# Editing a minibinder against the helical face of FliS

An aspartate sits among leucines, isoleucines and alanines on a helix of FliS, a negative charge in largely nonpolar company. Our target is this flagellar export chaperone from Gammaproteobacteria, and our starting design is an 83-residue minibinder. All structures and binding effects here are model predictions, so experiments might show something different.

Target sequence: MRRAIKMYNHMNAQTQLTDASPHKVIQLLMAGAIDRLIKVSAMMENGSGNYHDTLANAIDIILALNSALDMEKGGEISENLNALYDYMQLQLVQANIEKDHKKVDEVVELIKTIKDGWDQISDQV

Starting binder: SEERILRFVDRILDIIDEDPDANDRIDRAFEEYGVTPRAQRFMRRVIRRRRRALRRGELSDDDDEIDFLAFYLLVNLHGMNDN

In silico complex, binder last:
């Protein structure tokens, strides 16, 4: 049962990669981070549920996105985004220590802003 | 090649899901596919989180797809040697 479901999920991911550039992979990861952090913020605010694995997954996504900006060029834009992703990671760690869902909400809005700009690049291709 | 990257990512996820303590198998897969130390560093962080989720029975289908994409991005951008 689990293997069949896992294989189905991996086929869906592979299909998206076959039809899309690495740009699409980054779009999907940004959406995944936003989705998870919205859930984390709600659980943090309500004091309900164990959000720690969901938060850790979102942090891992942010780290993967940050590593993707460590490309062949060290342009000024790439350095600013690296600093922004580092800030997001630090804010999420602090949000968990303080149980402050508003810091999580701030990170959600930052990723949405970055994603909006990233999505517009794919529309021009 | 993209096909080789996809096979590697599937292999790593299978190893993790089959044996959450199989560090030797993970190390051999990294070596066999020539995964760079930088990609390994990021992937091991994700592997640790996935292992915790599996032990708790809390890995969702969405998490599985996200982990697949994260591994693919990390290897695609930071490297796998064609050795």
């Amino acid at each position: 049962m689990r293997r069949a479901i896992k294989m189905y999920n991996h086929m869906n991911a592979q299909t998206q990669l076959t039809d899309a550039s690495p740009h699409k992979v980054i779009q999907l990861l940004m959406a995944g981070a936003i989705d998870r952090l919205i859930k984390v913020s709600a659980m943090m605010e309500n004091g309900s549920g164990n959000y720690h694995d969901t938060l850790a997954n979102a942090i891992d996504i942010i780290l993967a996105l940050n590593s993707a900006l460590d490309m062949e060029k060290g342009g000024e834009i790439s350095e600013n985004l690296n600093a922004l992703y580092d800030y997001m990671q630090l804010q999420l760690v602090q949000a968990n220590i303080e149980k402050d869902h508003k810091k999580v909400d701030e990170v959600v809005e930052l990723i949405k802003t970055i994603k909006d700009g990233w999505d517009q690049i794919s529309d021009q291709v | 090649s993209e096909e080789r990257i996809l096979r590697f990512v599937d292999r790593i996820l299978d190893i993790i899901d089959e044996d959450p303590d199989a560090n030797d198998r993970i190390d051999r897969a990294f070596e066999e596919y020539g995964v760079t130390p930088r990609a390994q560093r990021f992937m091991r962080r994700v592997i640790r989180r996935r292992r915790r989720a599996l032990r708790r029975g809390e890995l969702s289908d969405d998490d599985d797809e996200i982990d697949f994409l994260a591994f693919y991005l990390l290897v695609n951008l930071h490297g796998m040697n064609d050795n």

Each trial makes one edit to the binder and compares the result with the parent, meaning the best design so far.

## Binder helices 1, 3 and 4

Trial 1 makes R45K in helix 3, and with it in place the binder is predicted to underperform the parent. Lysine keeps the positive charge but gives up arginine's broad, hydrogen-bonding guanidinium group. Neither design can be placed reliably on FliS, so we cannot trace the loss to a contact.

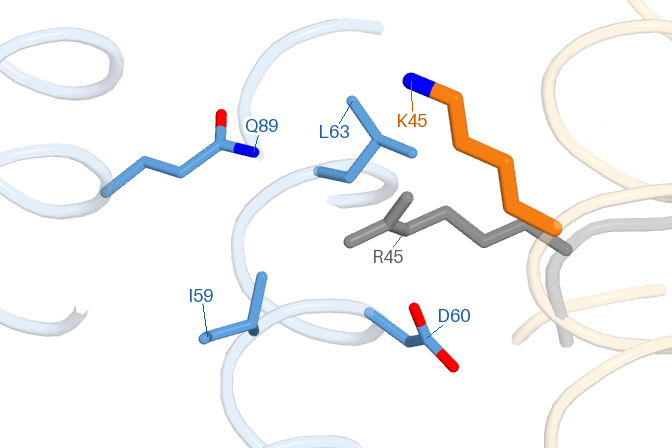
R45K near target Asp60 and Leu63, with the old side chain in gray, the new one in orange and target residues in blue. Each close-up shows one of several predicted models, with close polar atoms joined by dashes; only those that persist from model to model count as bonds in the text.

In trial 2, the helix 4 variant D62Y behaves in the model as a compromised binder. A small acid becomes a large aromatic residue, but the binding geometry is uncertain before and after, leaving the cause open.

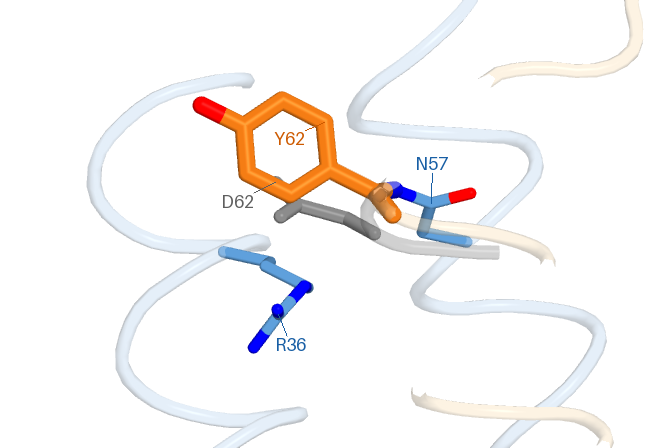
D62Y with target Arg36 and Asn57, the old binder laid onto the new pose.

The L6R variant of trial 3, modelled with the target, seems no different as a binder. Putting a charge in place of this helix 1 leucine is a big chemical change, but without a dependable pose the tie says little about its surroundings.

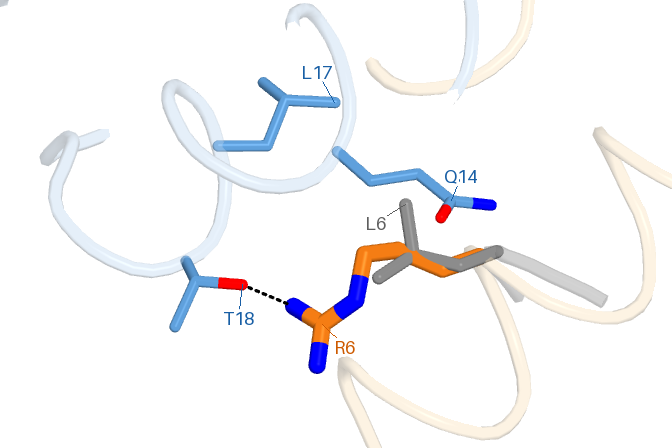
L6R with target Gln14, Leu17 and Thr18.

For trial 4, modelling suggests that D67H costs the binder affinity. Histidine removes a negative charge from helix 4 and adds a ring. The placement on FliS remains unresolved, so contacts offer no explanation.

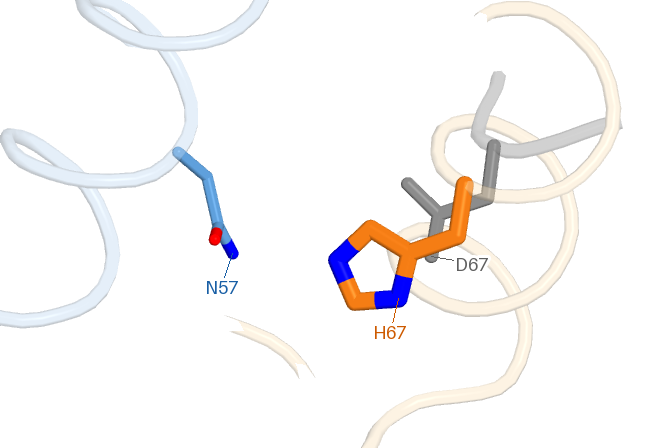
D67H with target Asn57.

Trial 5 makes R49M in helix 3, and this variant is expected to bind more weakly. Methionine is long and flexible like arginine, but uncharged. The charge or its hydrogen bonds may matter, although neither structure is certain enough to identify a partner.

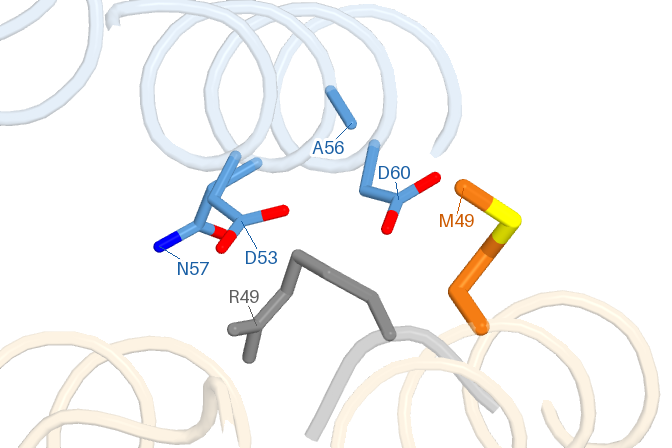
R49M with target Asp53, Ala56, Asn57 and Asp60.

Trial 6 puts D62W on the binder, and computed affinity falls relative to the parent. Again there is no trustworthy pose. Tyrosine and tryptophan both do worse here, which could reflect either the missing acid or the added bulk.

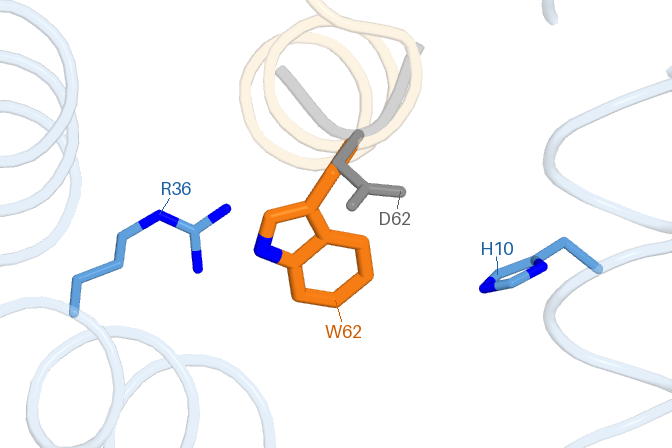
D62W with target His10 and Arg36, the old binder superimposed on the new pose.

With A53H in place in trial 7, the modelled binder appears to fall short of the parent. Histidine takes more room than this helix 3 alanine and generally favors a helix less, but the uncertain structures cannot tell us whether either matters.

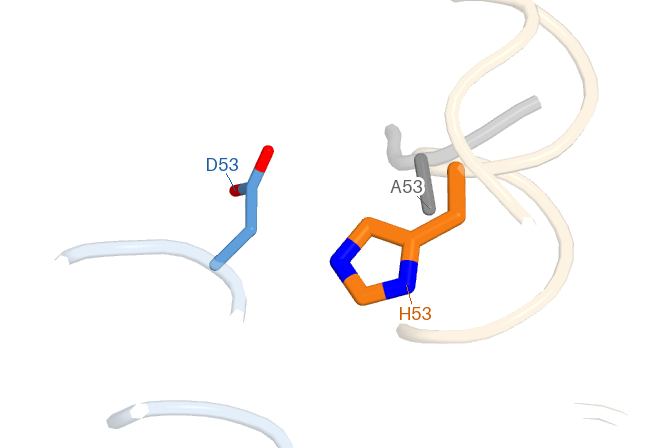
The binder's A53H edit with the target's Asp53.

In trial 8, F68N behaves in the prediction as the parent's equal. Helix 4 trades an aromatic ring for a small polar amide, and the binder still has no well-defined position on FliS. The starting design remains the parent.

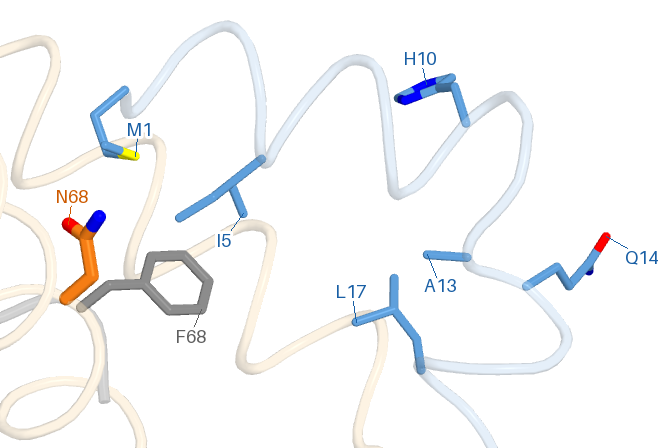
F68N with target His10, Ala13, Gln14 and Leu17.

## Around target Ala64 and Asp60

Trial 9 makes L74I in helix 4, and the modelled variant seems a far stronger binder. Where the parent had no reliable placement, we can now read an interface, with binder Ile74 resting against target Ala64.

Isoleucine is the same size as leucine but branches closer to the backbone. That shape may fit better over alanine, whose small side chain lets a neighboring helix come close. This is an inference, since we have no dependable leucine contacts to compare. L74I is carried forward.

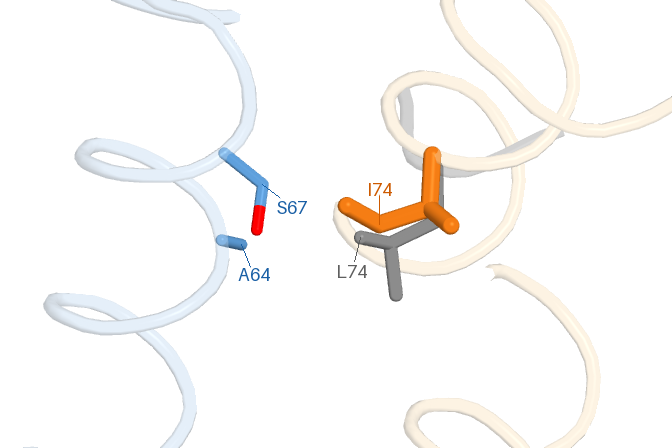
L74I with target Ala64 and Ser67.

In trial 10, modelling suggests that A70L gains the binder affinity. Binder Ala70, a turn along helix 4 from Ile74, only grazes target Leu29. Leucine settles against target Leu29, Asp60 and Ile61, so the likely benefit is that it fills space and buries nonpolar surface beyond a methyl group's reach. The gain comes even though binder Asp62 now lies near target Asp35, a potentially repulsive pairing. The parent becomes L74I+A70L.

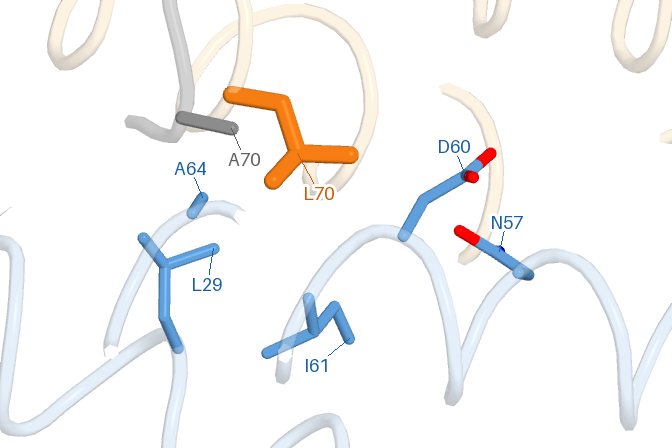
A70L with target Leu29, Asp60 and Ile61.

Trial 11 makes R45Y, and the variant is predicted to bind far more weakly. In the parent, binder Arg45 lies against target Asp60 and Leu63 and forms a salt bridge, a close pairing of opposite charges, with Asp60. Tyrosine keeps only the Leu63 contact. Binder Leu69 also leaves target Val25, and binder Ile74 leaves target Ala64. Relief of the like-charge pairing at target Asp35 does not compensate.

The lost salt bridge is a plausible cause. Since lysine also did worse here, albeit in the starting design, arginine's reach and shape may matter along with its charge.

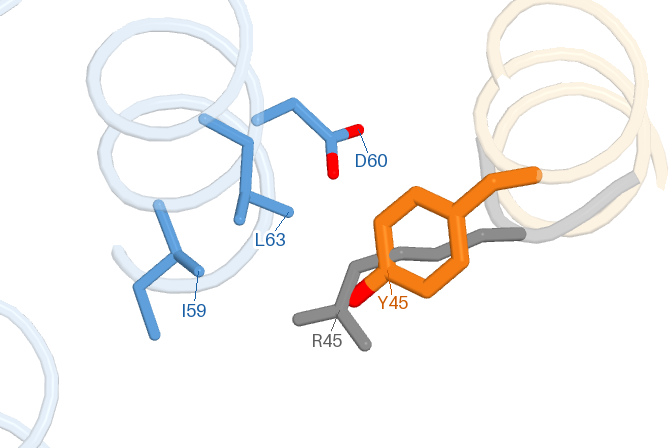
R45Y with target Ile59, Asp60 and Leu63.

## The nonpolar patch at target Leu29 and its neighbors

Trial 12 puts L69N on helix 4, and predicted affinity decreases. Binder Leu69 nestles among target Met11, Val25, Leu28 and Leu29, whereas asparagine retains only Leu29. Its amide is probably a poor match for side chains that offer little to replace its hydrogen bonds with water.

The pose also shifts, so the effect may not be purely local. Binder Arg49 comes against target Asp53, while binder Asp10, Arg45 and Glu65 lose their packing with target Ala4, Leu63 and Met7, respectively.

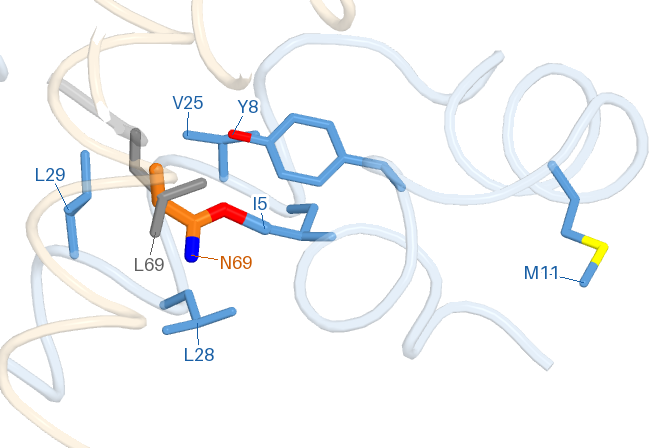
L69N with target Met11, Val25, Leu28 and Leu29.

With V46I in place in trial 13, the binder is predicted to match the parent. Both side chains reach from helix 3 to target Asp60, and the extra carbon finds no new partner. Binder Ile74 loses its contact with target Ala64 at no evident cost, which cautions us against crediting that contact alone for the large gain in trial 9. The parent keeps valine.

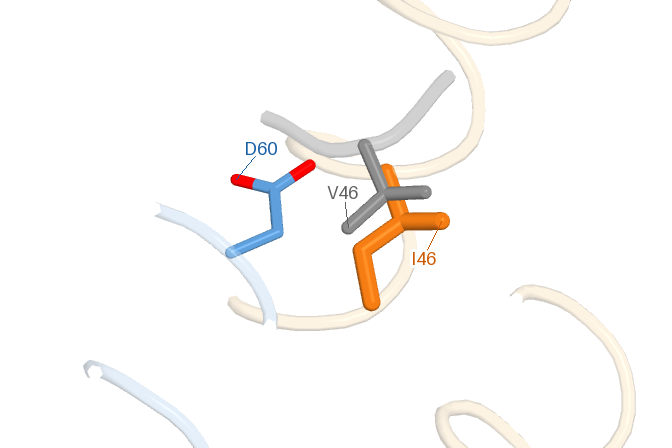
V46I with target Asp60.

## The target's N-terminal stretch and polar rim

In trial 14, the helix 1 variant D14Y behaves in the model much like the parent. Binder Asp14 forms a salt bridge with target Arg2, while tyrosine instead leans on target Arg3, and the binder repositions.

Binder Leu6 moves from target Tyr8 to Gln14, binder Leu13 meets target His10, and binder Asp10 leaves target Ala4. The like-charge pairing at target Asp35 disappears, but another arises between binder Arg50 and target Lys6. These changes may roughly cancel, and the edit is not kept.

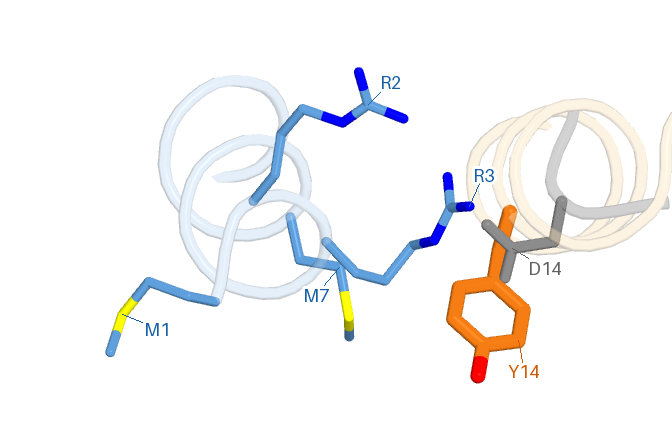
D14Y with target Arg2 and Arg3.

The D63Y variant of trial 15, modelled in the complex, seems neither stronger nor weaker. Binder Asp63, on helix 4, makes a salt bridge with target Arg36 and a hydrogen bond to target Asn57. Tyrosine instead rests on target Asp53 and hydrogen-bonds to target Thr54, including its backbone.

Elsewhere, binder Tyr72 meets target Tyr8, and binder Asp62 is no longer close to target Asp35. Against that, binder Arg49 loses its hydrogen bond to target Asn57, and binder Arg52 its salt bridge with target Asp53. This looks like an even exchange, and the parent stays L74I+A70L.

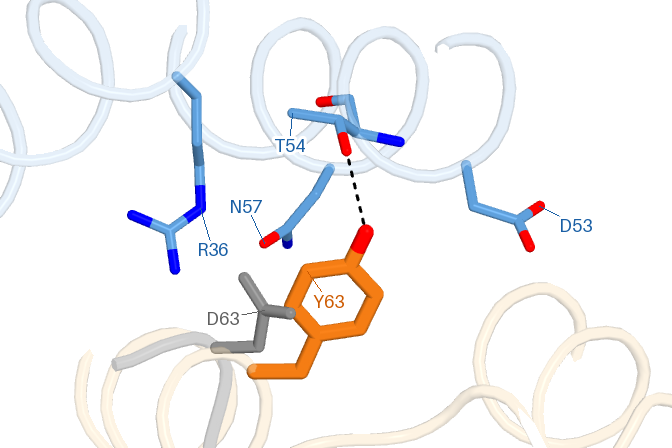
D63Y with target Arg36, Asp53, Thr54 and Asn57.

For trial 16, modelling suggests that E65L raises the binder's affinity. Binder Glu65, on helix 4, lies against target Met7, while leucine only brushes target Ala13. Binder Arg49 gains packing with target Asp53, and binder Asp10 and Arg45 lose theirs with target Ala4 and Leu63, respectively. Binder Glu58 also ceases to sit near the like charge of target Asp53.

Leucine's own faint contact does not explain the gain. Reduced repulsion elsewhere may contribute, as may removing a charge from a very acidic run of the binder. The parent becomes L74I+A70L+E65L.

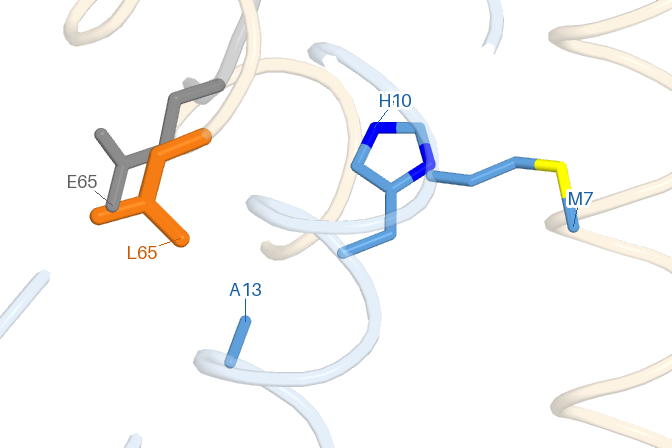
E65L with target Met7, His10 and Ala13.

## Along the target helix from Asp60 to Ala68

Trial 17 makes L73I in helix 4, and the variant is expected to bind about as well as the parent. Binder Leu73 covers target Ala64 and Ala68, whereas isoleucine contacts target Leu29. One nonpolar surface apparently substitutes for another, and the edit is not kept. The same swap helped greatly at binder position 74, so its value depends on the setting.

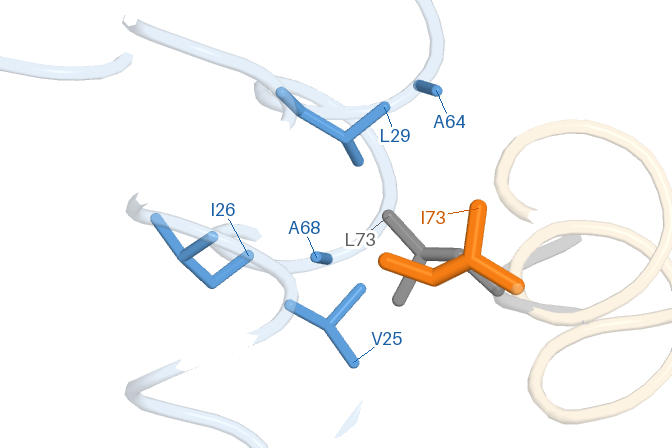
L73I with target Leu29, Ala64 and Ala68.

Trial 18 puts F42R on helix 3, and computed affinity drops far below the parent's. Binder Phe42 lies against target Asp60, so an arginine here might seem well placed for a salt bridge. Instead it hydrogen-bonds to target Ser67, while binder Val46 comes against Asp60.

Those contacts probably fail to replace the ring's packing, and a charge may be costly to shield from water here. Being near an acid does not guarantee the geometry to pair with it. The parent keeps phenylalanine.

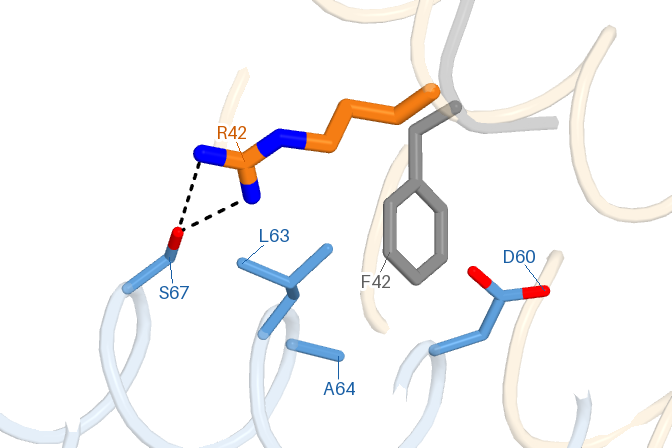
F42R with target Asp60, Leu63, Ala64 and Ser67.

## The interface as a whole

The best design is L74I+A70L+E65L. It is predicted to bind far better than the start, and its interface is modelled with confidence.

Final binder: SEERILRFVDRILDIIDEDPDANDRIDRAFEEYGVTPRAQRFMRRVIRRRRRALRRGELSDDDDLIDFLLFYLIVNLHGMNDN

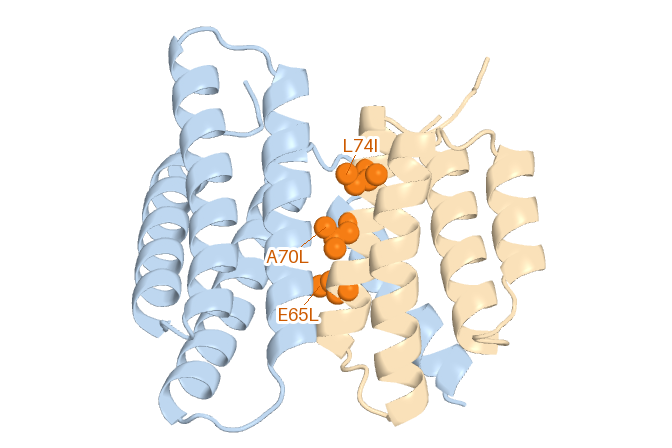
The whole final complex, with the target in pale blue, the binder in pale orange and the side chains of L74I+A70L+E65L as orange spheres.

The predictions favor a nonpolar face on binder helix 4. Leu69 covers target Val25, Leu28 and Leu29, and Leu70 reaches target Leu29, Asp60 and Ile61. Binder Leu73, Ile74 and Leu77 continue along the target helix from Ala64 to Met71. Among the side chains tried, leucine is preferred at binder positions 65, 69 and 70 and isoleucine at 74, while 73 accepts either.

Beside that face, the predictions favor complementary charges. Binder Arg45 and Arg49 pair with target Asp60, which binder Phe42 also covers, and binder Arg52 and Arg56 pair with target Asp53. Binder Asp62 and Asp63 meet target Arg36, and binder Asp14 and Glu18 meet target Arg3. Not all of these positions were tested, and 14 and 63 tolerate tyrosine.

The changes to avoid most are tyrosine at binder position 45 and arginine at 42, followed by a polar amide at 69. With less structural support, the predictions also favor keeping binder Arg49, Ala53, Asp62 and Asp67. Above all, they favor well-fitted aliphatic side chains over target Leu29 and Ala64, with arginine and a phenyl ring against target Asp60.